The target is the cadmium resistance transcriptional regulatory protein CadC.

Target sequence: MKKKDTCEIFCYDEEKVNRIQGDLQTVDISGVSQILKAIADENRAKITYALCQDEELCVCDIANILGVTIANASHHLRTLYKQGVVNFRKEGKLALYSLGDEHIRQIMMIALAHKKEVKVNV

Starting binder: NNLYYGNMSPGEYARIRRKLEDIERKAKRWRKSGDKEEAERIIREVEELMEKVRDMGIRVALDALLYMLENQ

A model of the two together, with the target as the first chain:
Amino acid sequence: MKKKDTCEIFCYDEEKVNRIQGDLQTVDISGVSQILKAIADENRAKITYALCQDEELCVCDIANILGVTIANASHHLRTLYKQGVVNFRKEGKLALYSLGDEHIRQIMMIALAHKKEVKVNV
Amino acid sequence: NNLYYGNMSPGEYARIRRKLEDIERKAKRWRKSGDKEEAERIIREVEELMEKVRDMGIRVALDALLYMLENQ
Repeated sequence: MKKKDTCEIFCYDEEKVNRIQGDLQTVDISGVSQILKAIADENRAKITYALCQDEELCVCDIANILGVTIANASHHLRTLYKQGVVNFRKEGKLALYSLGDEHIRQIMMIALAHKKEVKVNV
Repeated sequence: NNLYYGNMSPGEYARIRRKLEDIERKAKRWRKSGDKEEAERIIREVEELMEKVRDMGIRVALDALLYMLENQ
């Protein structure tokens, strides 16, 4: 079965375009996008960074760190949890949040390193 | 199992979040006054929501509020 030609205008490198389009069929870019969107919010980025320090934090601690209400902190944590950025365990009645995946720590650390490089080049 | 992310409608979720904000405001005021009857009223509000709501994020916030109210 021939691949459908997707170049509606001139393609500088048609073989490369077709290959990359094919590759995109095998990678969950939408899922990656959702994770990045969850972390992109400044408050959620702060939460993610705090948990990168091998810390467990309850919602009260997070609210105090961010300077927001408990309800607001809980809302941010809900968003992060849905994307696997954070996880939690119960200790008595309180939930203690931690980083959900070591890859999240790597993403945060690489982003911080890149930010320093961009600032230097200005 | 008390820790489910339930599927509340956006309107219901927004209303419950506003209730949480109001309860937290009352609890902060109570911490300054120490009025036992006010604490009991706030605890009843929290407990009533705990009975109606299954959303984990809301319940985590409610548990945190109860802890604050009960450890005075």

Every structure and every effect on binding described here comes from computation, not from experiment.

## Variant 1

Q: What does Y13R+E21D+L65Y do to the starting binder?

A: It ranks lower. These edits swap a ring for a positive charge and shorten an acid in helix 1, and add a ring in helix 3. Neither design has a reliable placement on CadC, so contacts cannot explain the drop. The start remains the running best.

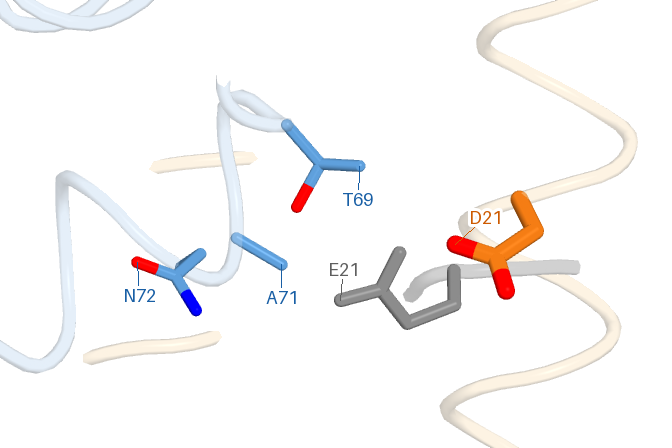
E21D near target Thr69, Ala71 and Asn72, with the old side chain gray, the new one orange and target residues blue. These views use one predicted model apiece and draw its polar contacts as dashes; the text follows the consensus of the predictions, so the two can differ.

## Variant 2

Q: How does E21Q fare on its own?

A: Predicted binding is weaker. The edit removes a negative charge from helix 1 while keeping the side chain's length. The binding mode is still uncertain, leaving no structural explanation, and the edit is dropped.

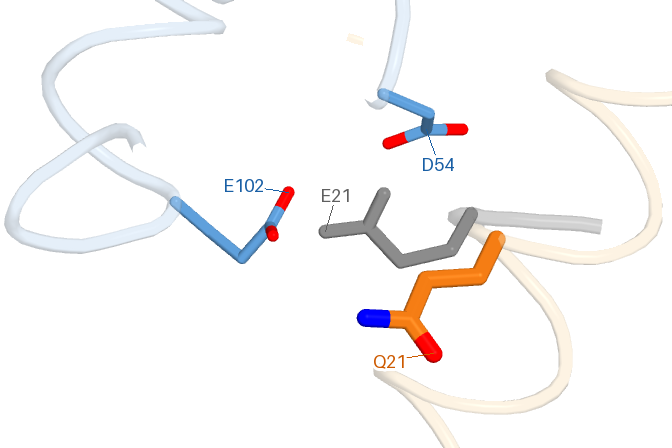
E21Q with target Asp54 and Glu102, the old binder overlaid on the new pose.

## Variant 3

Q: What about L3V, in the binder's opening loop?

A: This variant is inferior by the score. Valine is smaller than leucine and branches closer to the backbone, but with neither design settled on the target, the cause is unclear. Leu3 stays.

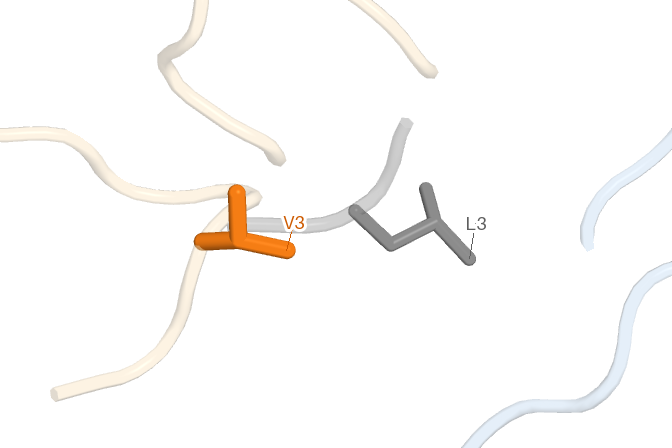
L3V, the old binder overlaid on the new pose, with no target residue close enough to draw.

## Variant 4

Q: What happens with R17M in helix 1?

A: It brings a large predicted gain and becomes the running best. Where the arginine design had no dependable placement, this one docks with Met17 against target Ala71 and His75. A flexible, uncharged side chain probably suits the alanine methyl and histidine ring better than a charge that is costly to bury.

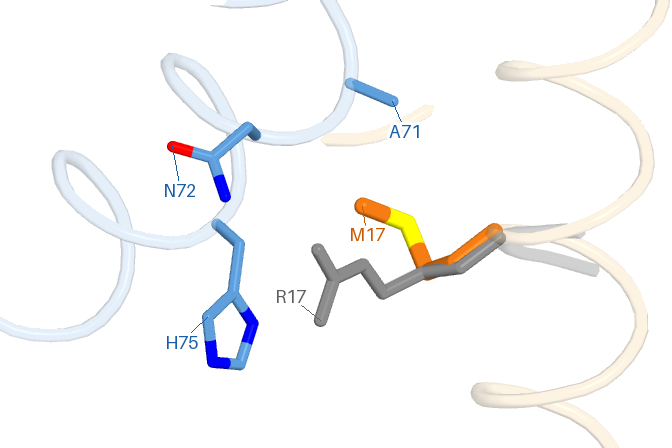
R17M beside target Ala71, Asn72 and His75.

## Variant 5

Q: How does the Met17 design take S9P+E21K+D63K?

A: It ranks far lower, loses its defined placement and is discarded. In the running best, binder Glu21 hydrogen-bonds to target Thr69 and rests against Thr69 and Ala71. Asp63 only grazes target Lys93, and loop residue Ser9 has no consistent contact. Lys21 cannot accept that hydrogen bond, Lys63 might repel Lys93, and proline restricts the loop. Any of these could contribute.

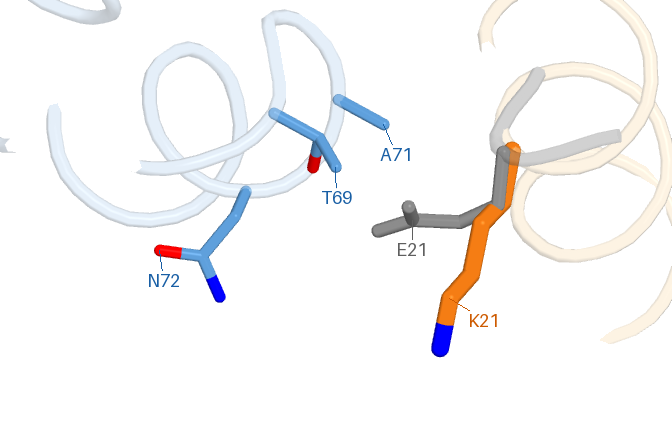
E21K overlaid on the earlier pose, near target Thr69, Ala71 and Asn72.

## Variant 6

Q: What comes of L20F in helix 1?

A: The ranking is essentially unchanged, so the running best keeps leucine. Binder Leu20 touches target Ala71, while the larger Phe20 also reaches Ile70, and Glu24 gains a hydrogen bond to the Ala71 backbone. Meanwhile, binder Gly57 loses its backbone hydrogen bond to Ser74, and Val60 and Ala64 lose contact with target Val59 and Ile70, respectively. The gains and losses appear to cancel.

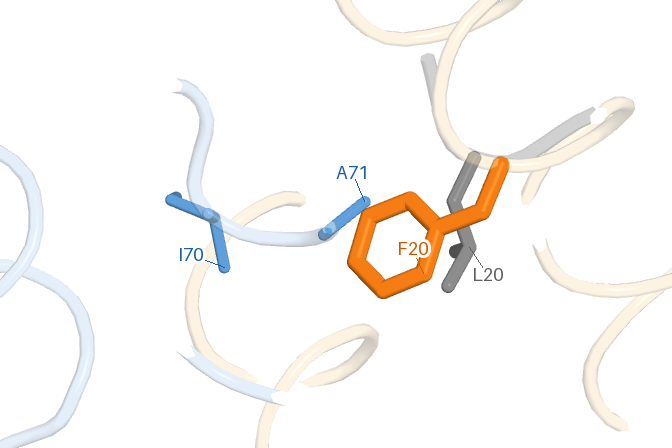
L20F beside target Ile70 and Ala71.

## Variant 7

Q: What is the effect of E24A, one helical turn further along?

A: The predicted loss is large, and Glu24 stays. This binder glutamate lies against target Thr69 and Ile70 and hydrogen-bonds to the Ile70 backbone. Those residues sit at the start of a target helix, where exposed backbone NH groups typically welcome a carboxylate. Alanine has neither the reach nor the acceptor atoms, which may be why the docking becomes uncertain.

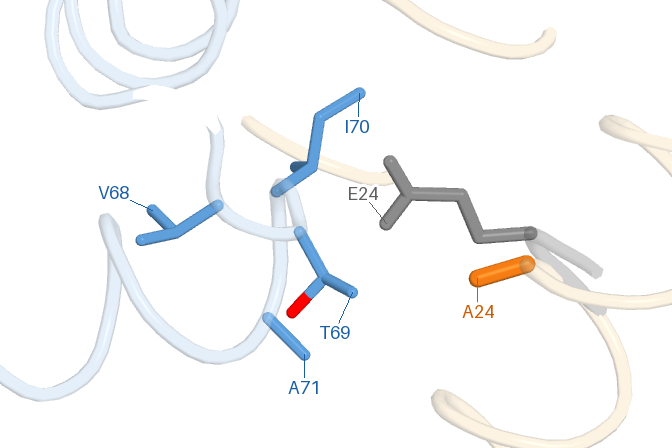
E24A overlaid on the earlier pose, near target Val68, Thr69, Ile70 and Ala71.

## Variant 8

Q: And E24K at the same position?

A: It too ranks far lower and is set aside. Lysine is long enough to reach the target, but it cannot accept the hydrogen bond from Ile70, and a positive charge is generally unfavorable at the start of a helix. No reliable placement survives, suggesting that length alone is insufficient.

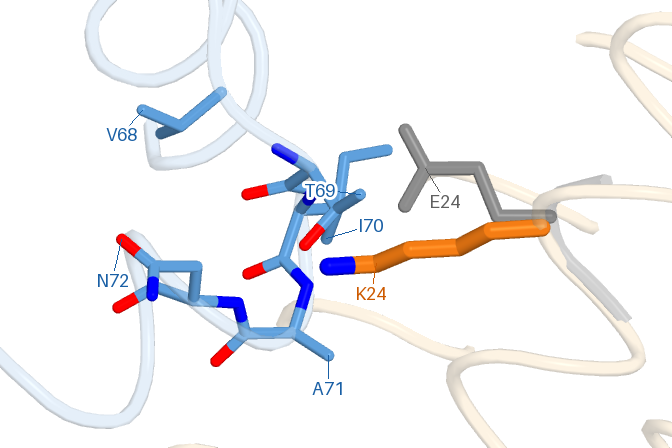
E24K overlaid on the earlier pose, near target residues Val68 through Asn72.

## Variant 9

Q: What does D63E do in helix 3?

A: It is predicted to be harmless, but offers no clear benefit. The extra methylene turns the binder's glancing touch on target Lys93 into a fuller contact, though no salt bridge appears. The running best retains Asp63.

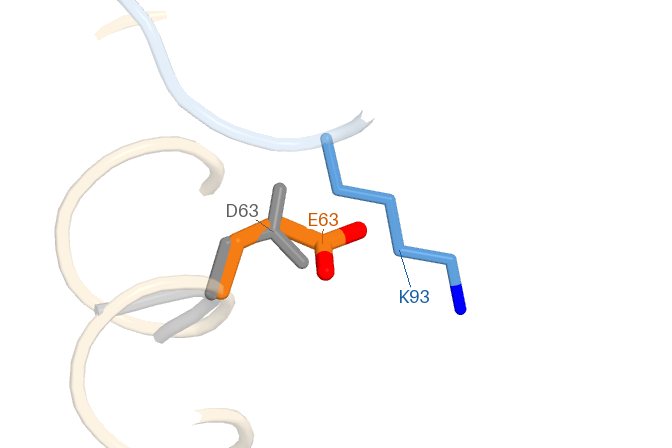
D63E beside target Lys93.

## Variant 10

Q: How does L20F+V60T+D63Q compare with the running best?

A: It ranks higher, and all three edits carry forward. Binder Phe20 again adds target Ile70 to its Ala71 contact. In helix 3, Val60 touched target Val59 and Ala95, whereas Thr60 meets Leu94 and Ala95. The longer, neutral Gln63 lies against both Lys93 and Leu94.

Elsewhere, binder Tyr5 gains contact with Phe88, Met56 meets Lys90, and Glu24 hydrogen-bonds to the Ala71 backbone. Binder Tyr4 loses its Tyr81 contact and its hydrogen bond to Tyr97, and Gly57 loses its bond to Ser74. Better coverage of the target strand around Leu94 may explain the improvement. L20F alone was neutral, but no single edit can be credited.

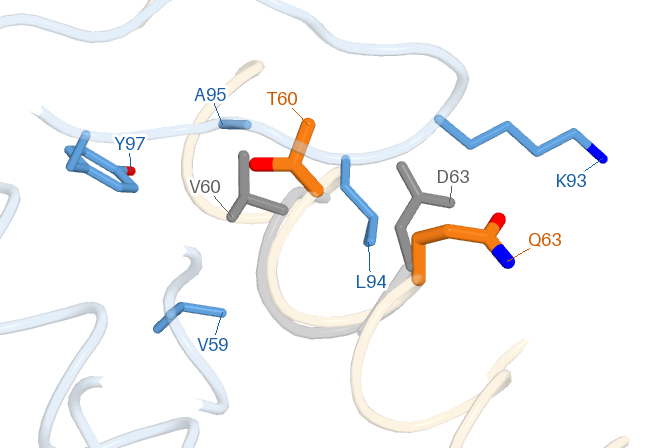
V60T and D63Q among target Val59, Lys93, Leu94, Ala95 and Tyr97.

## Variant 11

Q: Where does Y4H+E21D+Y67F land?

A: Far below the running best, with no trustworthy docking. Before the edits, binder Tyr4 touches target Phe88, Glu21 hydrogen-bonds to Thr69, and Tyr67 in helix 3 rests on Leu94. Histidine offers a smaller ring, aspartate may fall short of Thr69, and phenylalanine lacks a hydroxyl. Their effects cannot be separated, and none is kept.

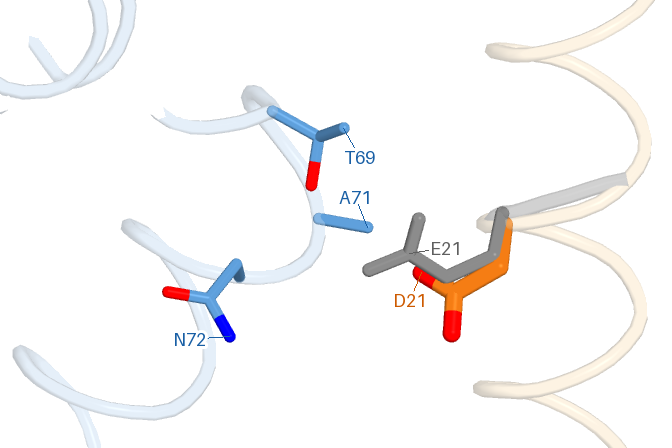
E21D overlaid on the earlier pose, near target Thr69, Ala71 and Asn72.

## Variant 12

Q: What follows from I58T in helix 3?

A: Predicted binding is much weaker, and the placement becomes uncertain. Binder Ile58 has no persistent target contact, so the interface does not explain this. One possibility is that it supports the binder's own fold, which a smaller, polar threonine would do less well. Isoleucine stays.

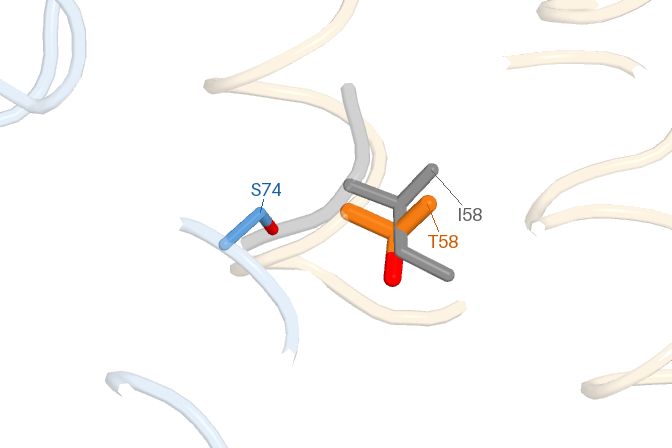
I58T with target Ser74.

## Variant 13

Q: How does A61M, also in helix 3, turn out?

A: It is far inferior by the score and is not adopted. Binder Ala61 lightly brushes target Val59, Ile70 and Ser74. Met61 presses against Ser74, and Tyr4 regains Tyr81, but Glu21 loses both its hydrogen bond and its packing with Thr69, and Thr60 loses Leu94. The bulkier side chain probably acts as a wedge, shifting both helices from their preferred seats.

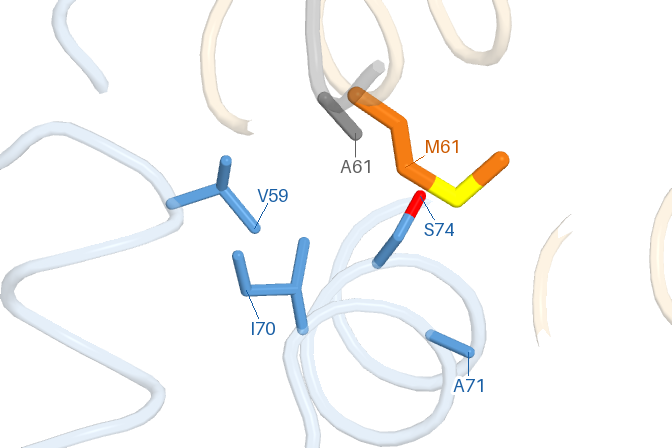
A61M among target Val59, Ile70, Ala71 and Ser74.

## Variant 14

Q: What does F20H+E21Q+E24V do to helix 1?

A: The result is a large predicted loss, and the running best stands. These three binder positions together cover target Thr69, Ile70 and Ala71. Histidine makes the ring more polar, glutamine removes a charge, and valine cannot make Glu24's backbone hydrogen bonds. The binder no longer docks convincingly. Losing Glu24 could be enough, given the earlier single edits, but this variant does not isolate it.

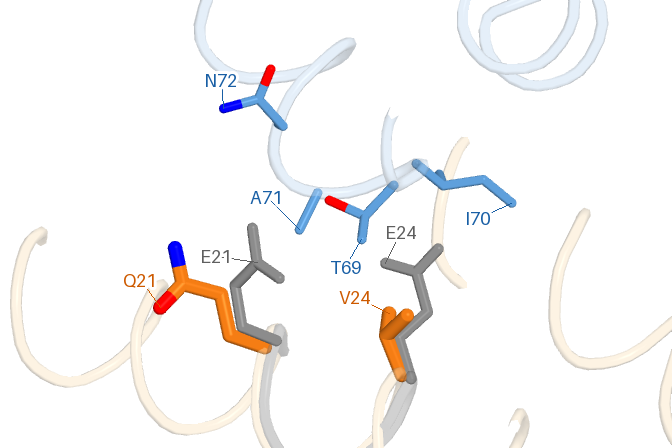
E24V and E21Q overlaid on the earlier pose, near target Thr69, Ile70, Ala71 and Asn72.

## Variant 15

Q: What is the verdict on Y5I+E24Y+Q63W?

A: It ranks far lower, lacks a settled placement and goes no further. Isoleucine replaces the binder loop's Tyr5 ring, which spanned target Arg78, Tyr81 and Phe88. Tyr24 removes the carboxylate from the Ile70 and Ala71 backbone, and Trp63 adds bulk beside Lys93 and Leu94. With three patches altered, the cause cannot be assigned to one.

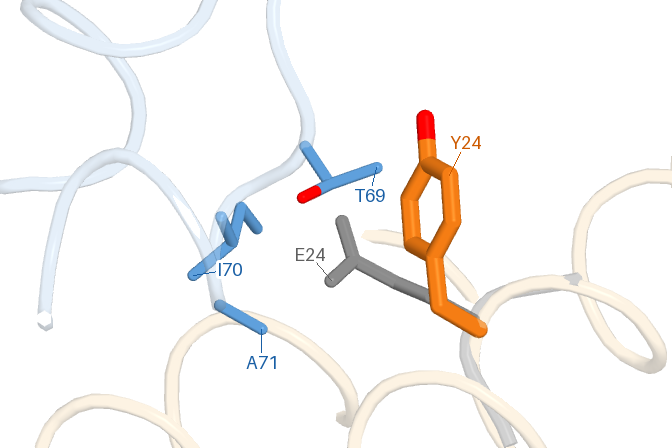
E24Y overlaid on the earlier pose, near target Thr69, Ile70 and Ala71.

## Variant 16

Q: How does E24K behave now that Phe20, Thr60 and Gln63 are present?

A: Once more, it is predicted to be very harmful. Binder Glu24 now hydrogen-bonds to the backbone of both Ile70 and Ala71, and with lysine the placement again becomes unreliable. The same result in two backgrounds strengthens the case for an acceptor here, and Glu24 stays.

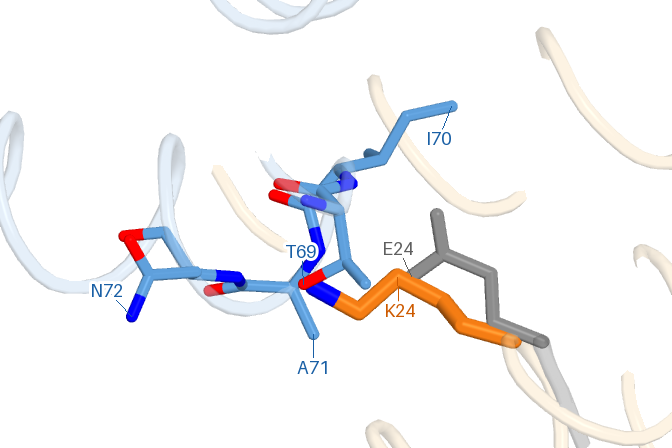
E24K overlaid on the earlier pose, near target Thr69, Ile70, Ala71 and Asn72.

## Variant 17

Q: What does Q63R yield?

A: Much weaker predicted binding, so Gln63 remains. The glutamine rests against target Lys93 and Leu94, while the arginine variant finds no convincing position. Repulsion from Lys93, and perhaps nearby Lys90, is a plausible cause, although size may also matter. Aspartate, glutamate and glutamine have all been tolerated at this binder position.

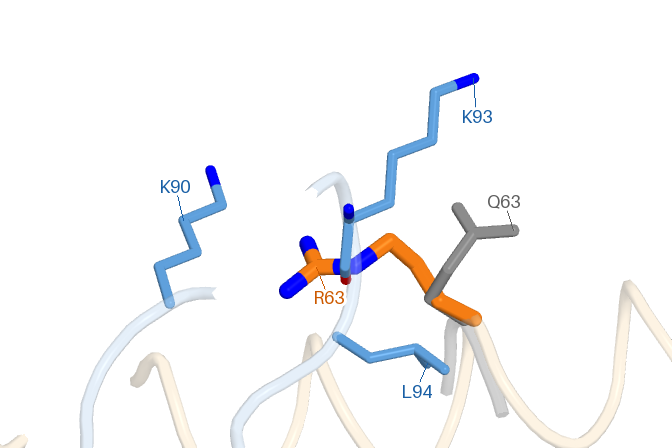
Q63R overlaid on the earlier pose, near target Lys90, Lys93 and Leu94.

## Variant 18

Q: What happens with Y4W in the opening loop?

A: This variant is superior by the score and becomes the running best. Binder Tyr4 touched target Phe88, yet Trp4 holds no consistent target contact, so the contacts do not account for the gain. The larger ring might influence the shape of the loop that presents Tyr5, but that is speculation.

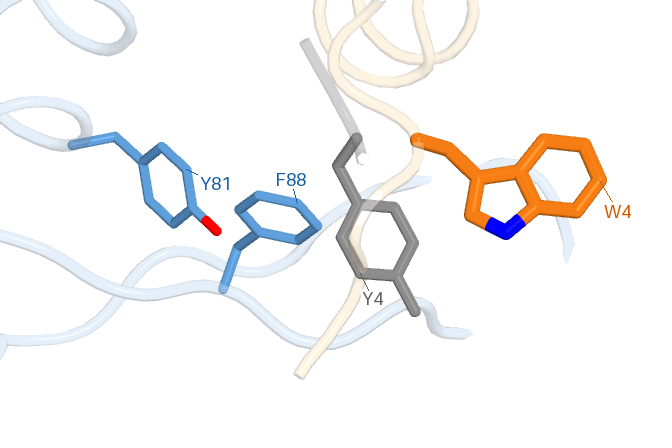
Y4W with target Tyr81 and Phe88.

## Variant 19

Q: How does F20I fare in the Trp4 design?

A: It ranks far lower, and Phe20 stays. Binder Ile20 keeps the contact with target Ala71 but misses Ile70. Glu24 loses its hydrogen bond to the Ala71 backbone, while Thr60 gains one to the Ala95 backbone. Leucine lacked the same two contacts yet matched phenylalanine earlier, so isoleucine's branching near the backbone, or the changed background, may also matter.

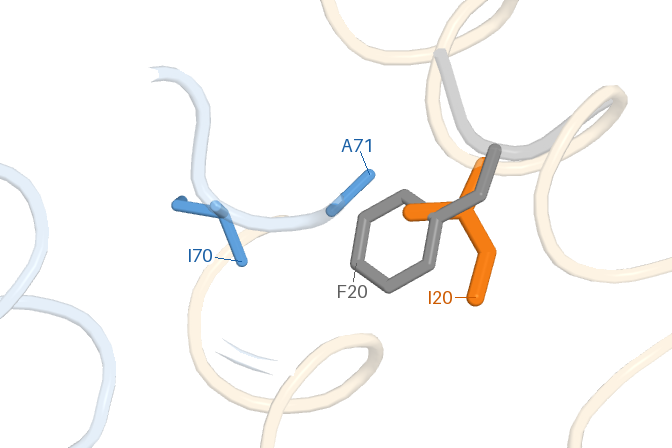
F20I beside target Ile70 and Ala71.

## What the predictions favor

The best design overall is variant 18, which carries Y4W+R17M+L20F+V60T+D63Q. It ranks far above the start and has a confidently modelled interface.

Final binder: NNLWYGNMSPGEYARIMRKFEDIERKAKRWRKSGDKEEAERIIREVEELMEKVRDMGIRTALQALLYMLENQ

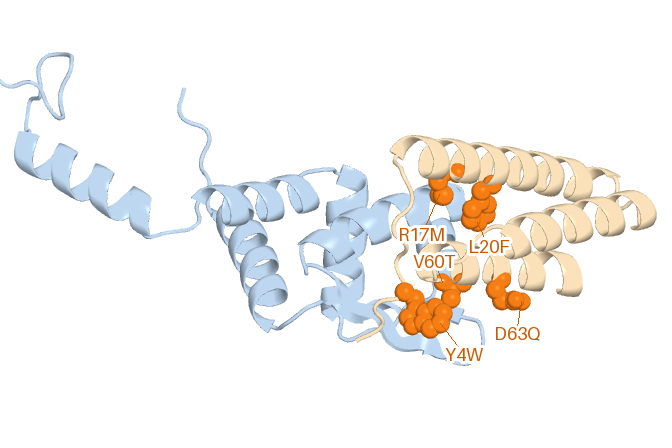
The final complex, with the target pale blue, the binder pale orange and side chains that differ from the start as orange spheres.

The predictions favor a binder whose first helix covers target Thr69, Ile70 and Ala71 with both polar and nonpolar groups. Glu24 has the strongest support, hydrogen-bonding to the Ile70 and Ala71 backbone, while Glu21 bonds to Thr69. Beside them, the preferred residues are an uncharged Met17 against Ala71 and an aromatic Phe20 across Ile70 and Ala71.

In helix 3, the predictions favor a small residue at 61, a hydrophobic one at 58 and no positive charge at 63. Binder Thr60, Gln63 and Tyr67 gather around target Leu94, while Met56, Ala64 and Leu65 meet Lys90, Cys60 and Ile70, respectively.

Binder Tyr5 lies against target Arg78, Tyr81 and Phe88 and hydrogen-bonds to Tyr97. Binder Tyr13 hydrogen-bonds to His75 and touches Arg78, which forms a salt bridge with binder Asp55. None of these three binder residues was edited alone, so their value is inferred from the model. Trp4 is favored for reasons that remain unclear.

The choices predicted to be most costly are arginine at binder positions 17 or 63, isoleucine at 20, alanine or lysine at 24, threonine at 58 and a bulky methionine at 61.